# Editing a nanobody against a bacterial carboxymuconolactone decarboxylase-like protein

Target, a bacterial carboxymuconolactone decarboxylase-like domain-containing protein: MSTQQEKDLLNKTAQNRGYTLEMHRIMAIADIEWAQKYNAFIEATYTGQRTLDRKTKELLQIVVEAALRADKEQIQAHVRVALQEGATPQEILEALQAVIAPMGALAFRRGLQAWAAETGFEIPEE

Starting nanobody (VHH): EVQLVESGGGLVQPGGSLRLSCTASGMKGPFNYMGWYRQAPGNQRELAATITSKGRINYADSVKGRFTISRDKNTVYLQMNSLKPEDTAVYYCHLWALDSKKRLADYWGQGTQVTVSS

Predicted starting complex, target first:
Amino acid sequence: MSTQQEKDLLNKTAQNRGYTLEMHRIMAIADIEWAQKYNAFIEATYTGQRTLDRKTKELLQIVVEAALRADKEQIQAHVRVALQEGATPQEILEALQAVIAPMGALAFRRGLQAWAAETGFEIPEE
Amino acid sequence: EVQLVESGGGLVQPGGSLRLSCTASGMKGPFNYMGWYRQAPGNQRELAATITSKGRINYADSVKGRFTISRDKNTVYLQMNSLKPEDTAVYYCHLWALDSKKRLADYWGQGTQVTVSS
């Protein structure tokens, strides 16, 4: 059973990010003090209020993770949060399109698949 | 041309209810993604509720359990219950769909004021 500190950290992580990843669960158990410092850093740069709004930071996350070939489900988590933060499906598509030249078509395809899954876009049947 | 017809806003006391509707026309085929975004003065536009063509629904955390989005063909409804002063905003119908030239784009309604105050 996780300690109360681990549960509290994971609950705050989910609340602040809108999702959790396996690495968050692992680090909360394996090294809670490090995980707490990491979350403080994430709050200072990503989830906390700054000049750049959360919607824009999620668009950056989507394109970077597409370029890094992250798993579809991880990119989908960021698409979901971007939509919750007020991005439209079109804005997310255009973010991926804006960077296809430097990141390449294979990375774009990975982002596009995650985008289609979360937005419900389907190729029309003939 | 794509058109959105919104109705249903107004002034209501805290704890009250309102129902918004939005009907889309002029698209090439059914909508892909439709719903409601809202904007209070001085704030950025934020999601309230959306629904995809496959029926997947997404709510802002701040409205879960109080708002219910539903659809009937190209009309979406937002049932807003247990309204709070912080729900005060202009609510914009949003449609993401193909136009008559088969171009995929965002379309926005004129906005409907919802005011929750004593």
């Amino acid at each position: 059973m996780s300690t109360q500190q681990e549960k509290d950290l994971l609950n705050k992580t989910a609340q602040n990010r809108g999702y959790t990843l396996e690495m968050h669960r692992i680090m909360a158990i394996a090294d809670i003090e490090w995980a707490q410092k990491y979350n403080a850093f994430i709050e200072a740069t990503y989830t906390g209020q700054r000049t750049l709004d959360r919607k824009t930071k999620e668009l950056l996350q989507i394109v970077v993770e597409a370029a890094l070939r992250a798993d579809k489900e991880q990119i989908q988590a960021h698409v979901r949060v971007a939509l919750q933060e007020g991005a439209t499906p079109q804005e997310i598509l255009e973010a991926l399109q804006a960077v296809i030249a430097p990141m390449g078509a294979l990375a774009f395809r990975r982002g596009l698949q995650a985008w289609a899954a979360e937005t419900g876009f389907e190729i029309p049947e003939e | 041309e794509v058109q959105l017809v919104e109705s249903g806003g107004g002034l209501v006391q805290p704890g009250g209810s309102l129902r918004l509707s939005c009907t889309a026309s002029g698209m090439k085929g059914p909508f892909n993604y439709m719903g409601w975004y809202r904007q209070a003065p001085g704030n950025q536009r934020e999601l309230a509720a959306t629904i995809t063509s496959k029926g997947r629904i997404n709510y802002a955390d701040s409205v879960k359990g109080r708002f219910t989005i539903s659809r009937d063909k190209n009309t979406v409804y937002l049932q807003m219950n247990s309204l709070k002063p912080e729900d005060t905003a202009v609510y914009y119908c949003h449609l993401w769909a193909l136009d008559s030239k088969k171009r995929l784009a965002d379309y926005w309604g004129q906005g409907t004021q919802v005011t929750v105050s004593s």

The site centers on the target's Gly86–Thr88 loop, the helices flanking it, and the stretch from Trp115 toward the C-terminus. The nanobody meets it with all three CDRs and several framework residues. Numbering is sequential along each chain and follows no antibody scheme.

Every structure and binding outcome here comes from prediction, and none has been measured. Each candidate is made from, and compared with, the reference: the best design so far, initially the starting nanobody.

## Tyr33Asp/Tyr59Ala/Ala105Trp

The Tyr33Asp/Tyr59Ala/Ala105Trp candidate may well bind far less tightly than the reference, and its predicted pose is unreliable. In the reference, CDR1's Tyr33 lies against target Leu83 and Pro89, while Tyr59 and Ala105 only graze target Gln84 and Gln90. A charge on that nonpolar patch could be costly, but the edits cannot be separated.

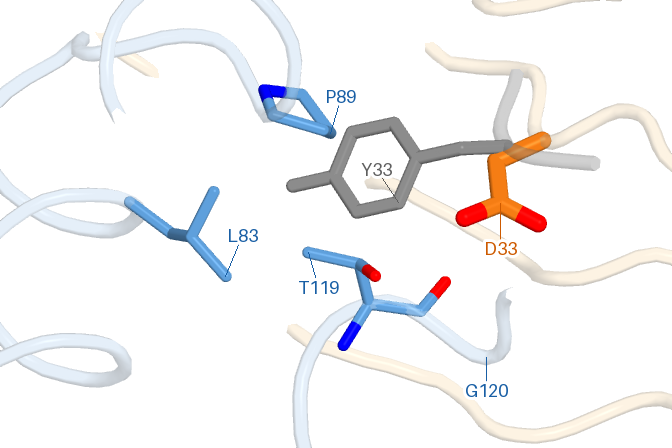
Tyr33Asp laid onto the earlier design's pose by target Leu83, Pro89, Thr119 and Gly120, with the old side chain gray, the new one orange and target residues blue. Each close-up shows one of several predicted models, with close polar atoms joined by dashes; the discussion ignores those that don't recur across predictions.

## Arg56Phe

Arg56Phe gives a binder predicted to be about as tight as the reference. CDR2's Arg56 forms a salt bridge with target Glu118 and a hydrogen bond to the backbone of target Ala117, whereas phenylalanine just brushes Glu118. Those polar links apparently add little, perhaps because water competes for them. The edit is not kept.

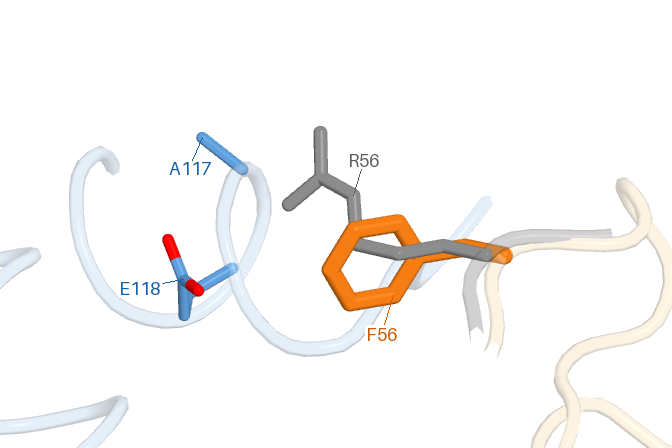
Arg56Phe near target Ala117 and Glu118.

## Asn32Gln/Ser53Arg/Asp106Phe

With Asn32Gln/Ser53Arg/Asp106Phe in place, the binder is expected to bind much worse, and no dependable pose emerges. Asn32 and Ser53 have only glancing contacts around target Thr119–Phe121. CDR3's Asp106 hydrogen-bonds to target Thr88 and rests against Gln90. A phenyl ring cannot make that bond, which makes it a suspect, though the other edits may contribute.

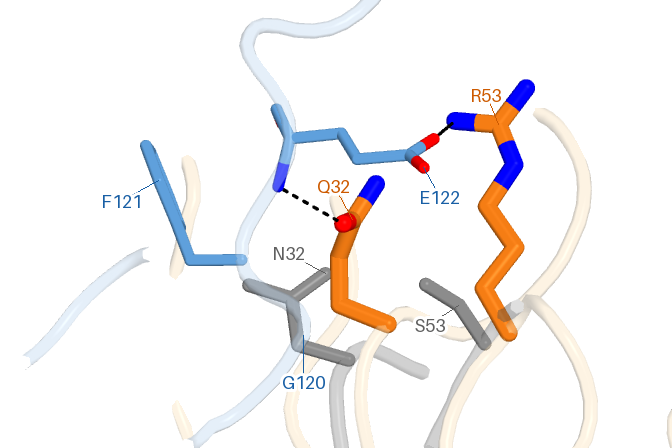
Asn32Gln and Ser53Arg near target Gly120, Phe121 and Glu122.

## Tyr33Ile/Thr52Ser/Asn58Gly

With Tyr33Ile/Thr52Ser/Asn58Gly, the binder appears in the prediction to match the reference. Ile33 gives up tyrosine's packing on target Leu83 and Pro89 and only skims Thr119. In CDR2, Ser52 loses threonine's contact with target Thr119, and Gly58 loses asparagine's faint contacts with target Arg80, Leu83 and Gln84. The Arg56 salt bridge also goes, but binder Phe31 settles against target Gly120–Glu122, possibly offsetting the losses. The reference stands.

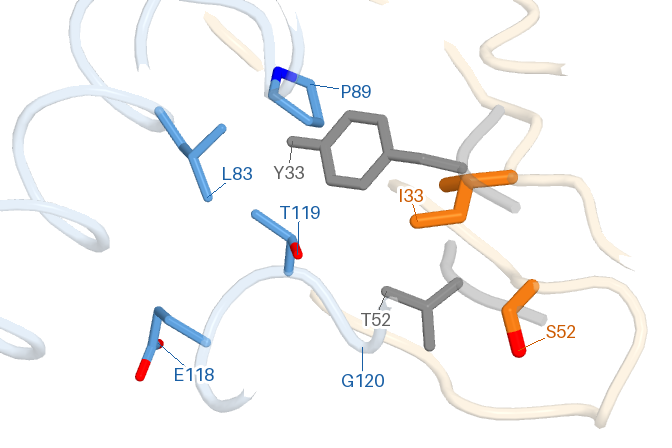
Tyr33Ile and Thr52Ser near target Leu83, Pro89 and Glu118–Gly120.

## Ala105Asn

According to the prediction, Ala105Asn binds about the same as the reference. Either side chain at this CDR3 position makes only marginal contact with target Gln90, so the added amide seems to find no useful partner. Alanine stays.

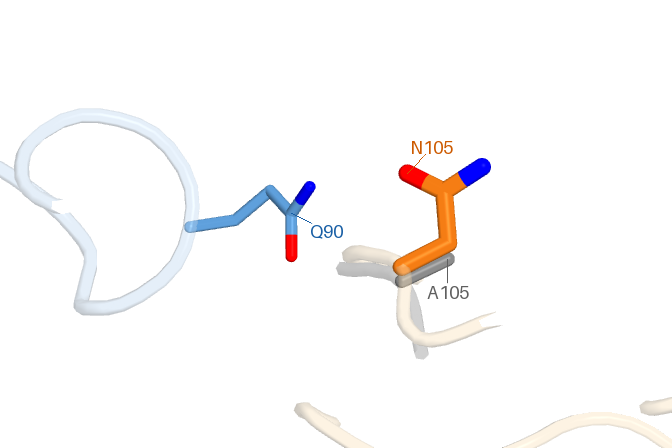
Ala105Asn beside target Gln90.

## Tyr33Met

The computed effect of Tyr33Met on binding is favorable. Methionine keeps the contact with target Pro89 but loses tyrosine's with Leu83. New hydrogen bonds appear elsewhere, from binder Arg56 to the backbone of target Glu118, and from the backbones of binder Asp61 and Leu104 to target Gln84 and Gln90. A slim, flexible side chain may let the whole binder seat better. This candidate becomes the reference.

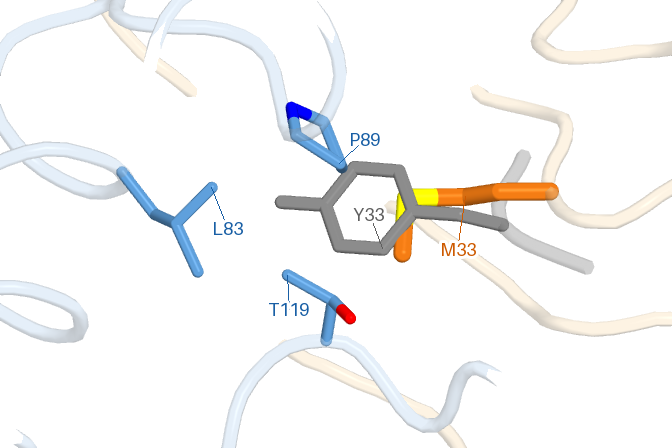
Tyr33Met near target Leu83, Pro89 and Thr119.

## Trp96Phe

Added on its own, Trp96Phe may well bind more tightly than the reference, by the prediction. CDR3's Trp96 contacts target Pro89, Gln90, Trp115, Thr119 and Phe121, with a hydrogen bond to Gln90. Phenylalanine retains only Pro89, Trp115 and Thr119.

Around it, binder Met33 now reaches target Leu83 and Thr119, and Asn32 meets target Gly120. The hydrogen bonds just gained by Arg56 and Asp61 disappear, as does binder His94's contact with target Thr88. The smaller ring plausibly lets CDR1 close in on the nonpolar surface. Phe96 joins Met33 in the reference.

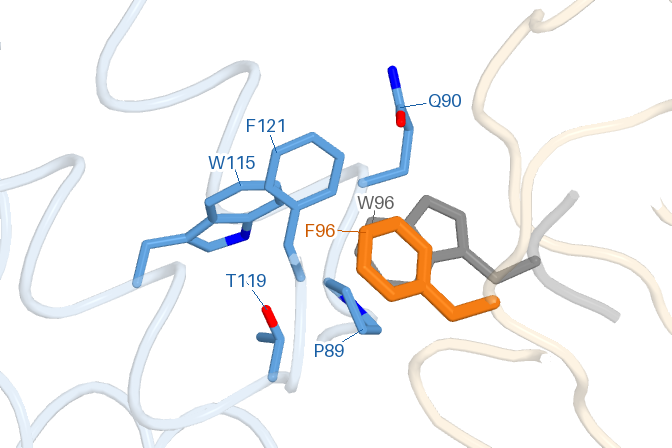
Trp96Phe among target Pro89, Gln90, Trp115, Thr119 and Phe121.

## Asp106Asn

Asp106Asn yields a far looser binder in the prediction, with no trustworthy pose. In the reference, Asp106 hydrogen-bonds to target Thr88 and the backbone of Gln90, just where a helix begins. The free backbone NH groups at a helix's start suit a negatively charged acceptor. Asparagine is nearly the same size, so the loss probably reflects the missing charge or the exchange of an acceptor for a donor.

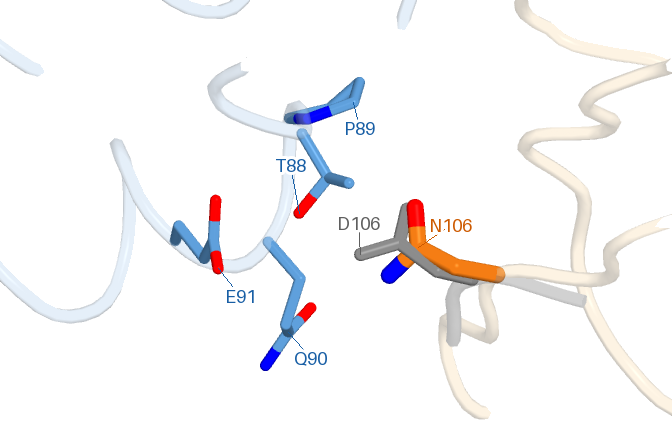
Asp106Asn near target Thr88, Pro89, Gln90 and Glu91.

## Thr52Leu/Lys102Gln/Asp106Thr

With Thr52Leu/Lys102Gln/Asp106Thr in place, predicted binding is worse. Leu52 covers target Thr119 and Gly120 as threonine does, and CDR3 position 102 has no lasting contact either way. Thr106 touches target Thr88 and hydrogen-bonds to Gln90, but lacks aspartate's bonds to Thr88 and the Gln90 backbone.

Binder Tyr37 and Arg45 lose their hydrogen bonds to the target's Gly86–Ala87 backbone, while Tyr37 gains one to the backbone of target Leu83, suggesting a shifted framework. A pose can evidently survive without the charge at 106, although no single edit can be blamed for the decline.

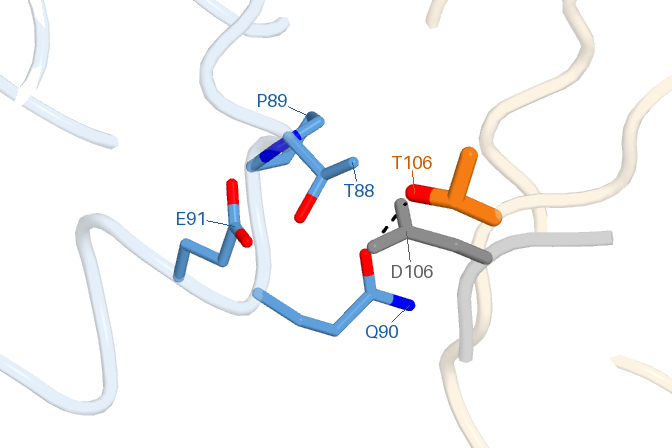
Asp106Thr near target Thr88, Pro89, Gln90 and Glu91.

## Ser53Asn

With Ser53Asn, the modelled binder appears level with the reference. This CDR2 position trades a light touch on target Gly120 for an equally light one on Glu122, consistent with a place at the rim of the interface. The reference is unchanged.

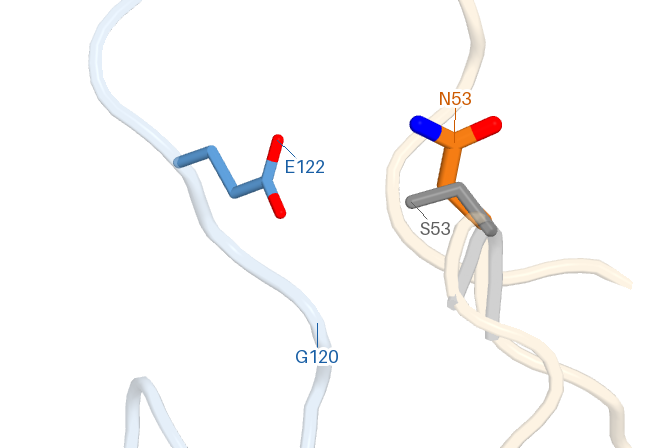
Ser53Asn near target Gly120 and Glu122.

## Lys54Arg/Tyr59Trp/Asp106Leu

According to the prediction, Lys54Arg/Tyr59Trp/Asp106Leu binds far worse than the reference, and its placement is uncertain. Arginine could in principle preserve Lys54's salt bridge with target Glu122, and Tyr59 bonds to target Gln84 through its backbone. Leucine's side chain, however, cannot replace Asp106's hydrogen bonds at target Thr88 and Gln90. That is the likeliest cause, though it is not isolated here.

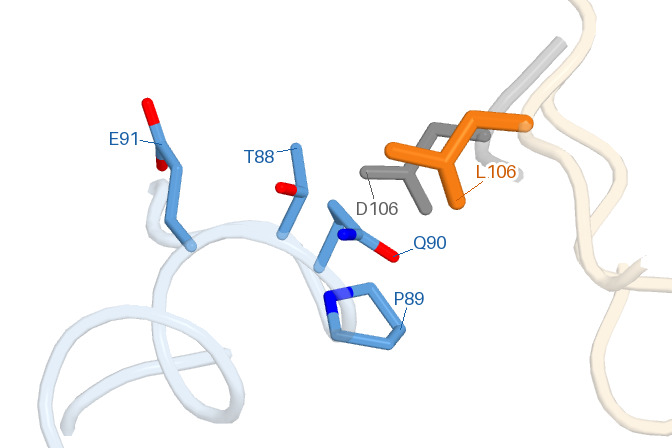
Asp106Leu near target Thr88, Pro89, Gln90 and Glu91.

## Tyr59Phe

The computed effect of Tyr59Phe is essentially neutral. This CDR2 residue keeps its backbone hydrogen bond to target Gln84, so the hydroxyl appears dispensable. Tyrosine remains in the reference.

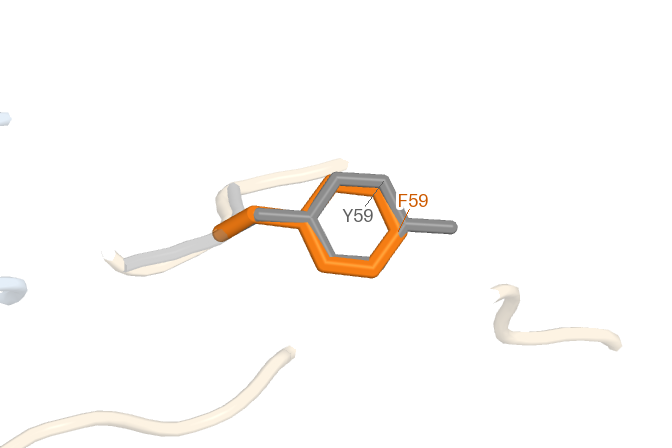
Tyr59Phe, with no target residue close enough to be drawn.

## Ser53Leu/Phe96Leu/Asp106Thr

The Ser53Leu/Phe96Leu/Asp106Thr candidate may well bind much less tightly than the reference, and the prediction cannot place it reliably. Ser53 is peripheral, but the other edits remove both the ring against target Pro89, Trp115 and Thr119 and the carboxylate at target Thr88 and Gln90. Since an earlier Thr106 candidate holds a pose, one or both leucines probably add to the damage.

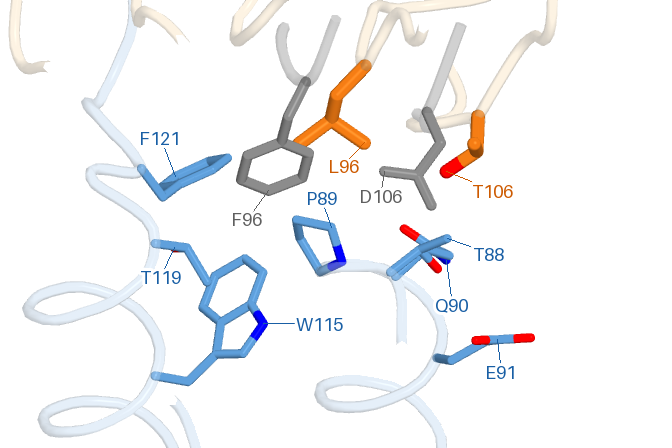
Phe96Leu and Asp106Thr near target Thr88–Glu91, Trp115, Thr119 and Phe121.

## Ser53Asn/Ile57Leu/Ala105Gly

Ser53Asn/Ile57Leu/Ala105Gly produces a binder predicted to be tighter than the reference. Asn53 brushes target Glu122 as well as Gly120, Leu57 keeps isoleucine's backbone hydrogen bond to target Arg80, and Gly105 grazes target Gln90 as alanine does. These contacts do not explain the gain. Ser53Asn alone is neutral, so the benefit presumably involves the other edits or the combination. All three enter the reference.

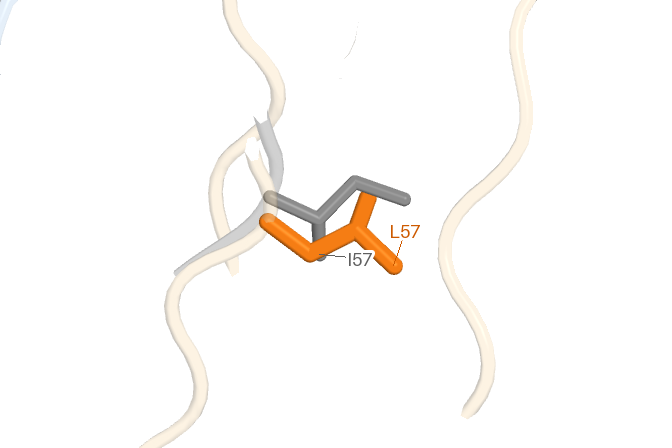
Ile57Leu, with no target residue near enough to be shown.

## Met33Arg

With Met33Arg in place, the binder is expected to bind far worse. Arginine still reaches target Pro89 and Thr119 but loses Leu83. Binder Asn32 and Tyr37 also lose their packing against target Gly120 and Ala87, respectively. Binder Arg56 gains a hydrogen bond to the target's Ala117 backbone and is no longer near the like charge of target Arg80, which does not compensate. A charged group seems poorly suited to this largely nonpolar patch.

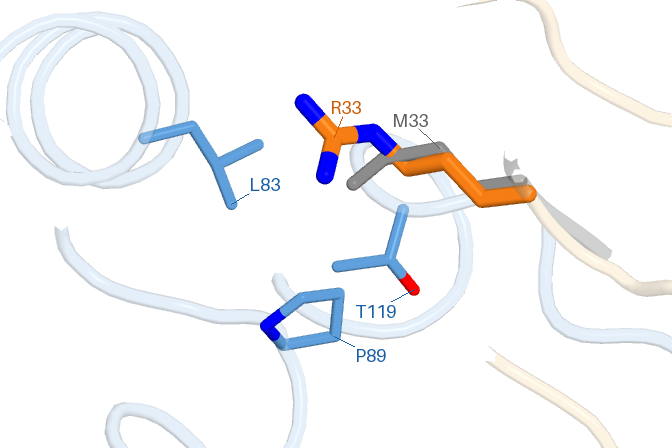
Met33Arg near target Leu83, Pro89 and Thr119.

## Asn32Pro

With Asn32Pro, the binder appears to underperform the reference in the prediction. Proline lies against target Gly120 and Phe121 just as asparagine does, but neighboring binder Met33 loses target Thr119. Proline's constrained backbone may bend CDR1 enough to displace the methionine. Asn32 stays.

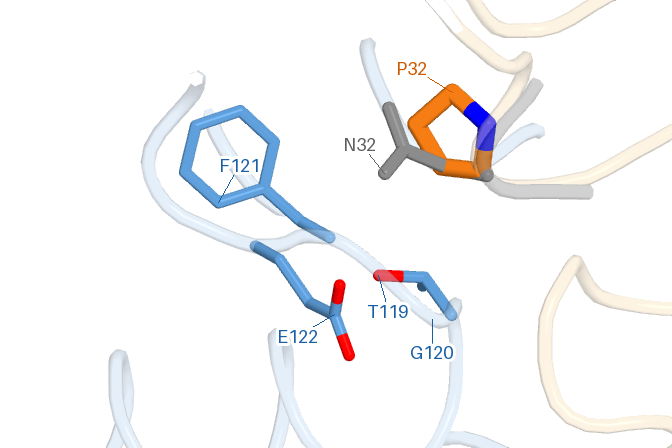
Asn32Pro near target Thr119, Gly120, Phe121 and Glu122.

## Met33Leu

According to the prediction, Met33Leu binds worse than the reference. Leucine keeps target Pro89 and Thr119 but misses Leu83. Being nonpolar is apparently not enough, and methionine's longer, unbranched chain may span this surface more easily. Met33 is retained.

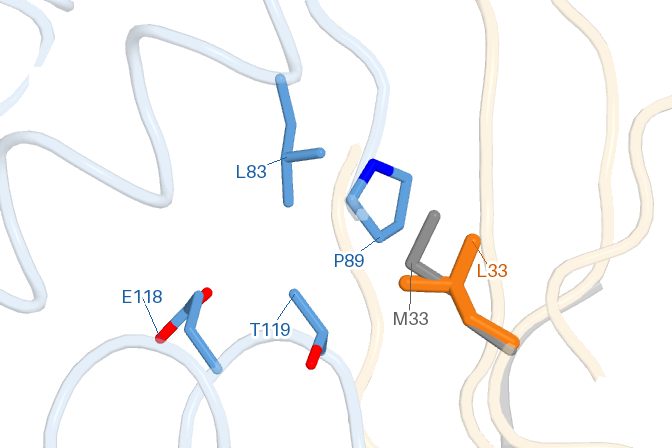
Met33Leu near target Leu83, Pro89, Glu118 and Thr119.

## The resulting design

The best design overall carries Tyr33Met/Ser53Asn/Ile57Leu/Trp96Phe/Ala105Gly. It is predicted to bind far better than the starting nanobody, with moderate confidence in the modelled interface.

Final nanobody: EVQLVESGGGLVQPGGSLRLSCTASGMKGPFNMMGWYRQAPGNQRELAATITNKGRLNYADSVKGRFTISRDKNTVYLQMNSLKPEDTAVYYCHLFALDSKKRLGDYWGQGTQVTVSS

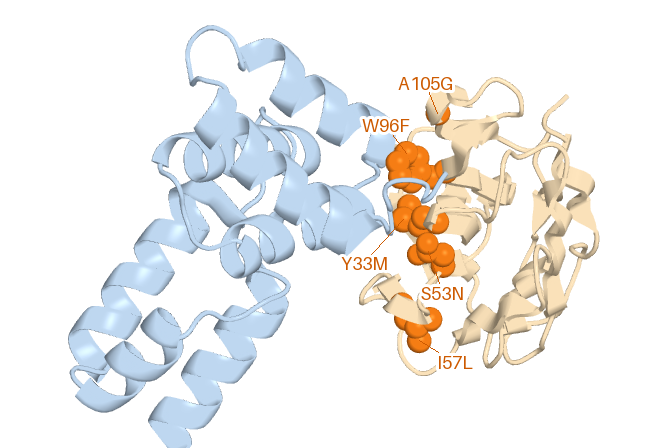
The whole final complex, with the target pale blue, the binder pale orange and the side chains that differ from the start as orange spheres.

## What this target wants from a binder

The predictions favor aspartate at binder position 106, hydrogen-bonded to target Thr88 and the Gln90 backbone. Every candidate replacing it fares worse, including the lone change to asparagine. They also favor a close nonpolar fit over target Leu83, Pro89, Trp115 and Thr119, supplied by a flexible methionine at binder position 33 and phenylalanine, in preference to tryptophan, at 96.

Binder framework residues Tyr37, Gln44, Arg45, Leu47 and Trp108 support the modelled interface around target Asp53 and Leu83–Glu91, but are untested. CDR2 positions 57 and 59 bond to target Arg80 and Gln84 through their backbones. Modest changes at binder positions 53, 59 and 105 are tolerated, as is losing the Arg56 salt bridge in the starting design. Asn53, Leu57 and Gly105 are favored as a set.

The predictions argue against replacing Asp106, putting a charge or leucine at 33, or placing proline at 32.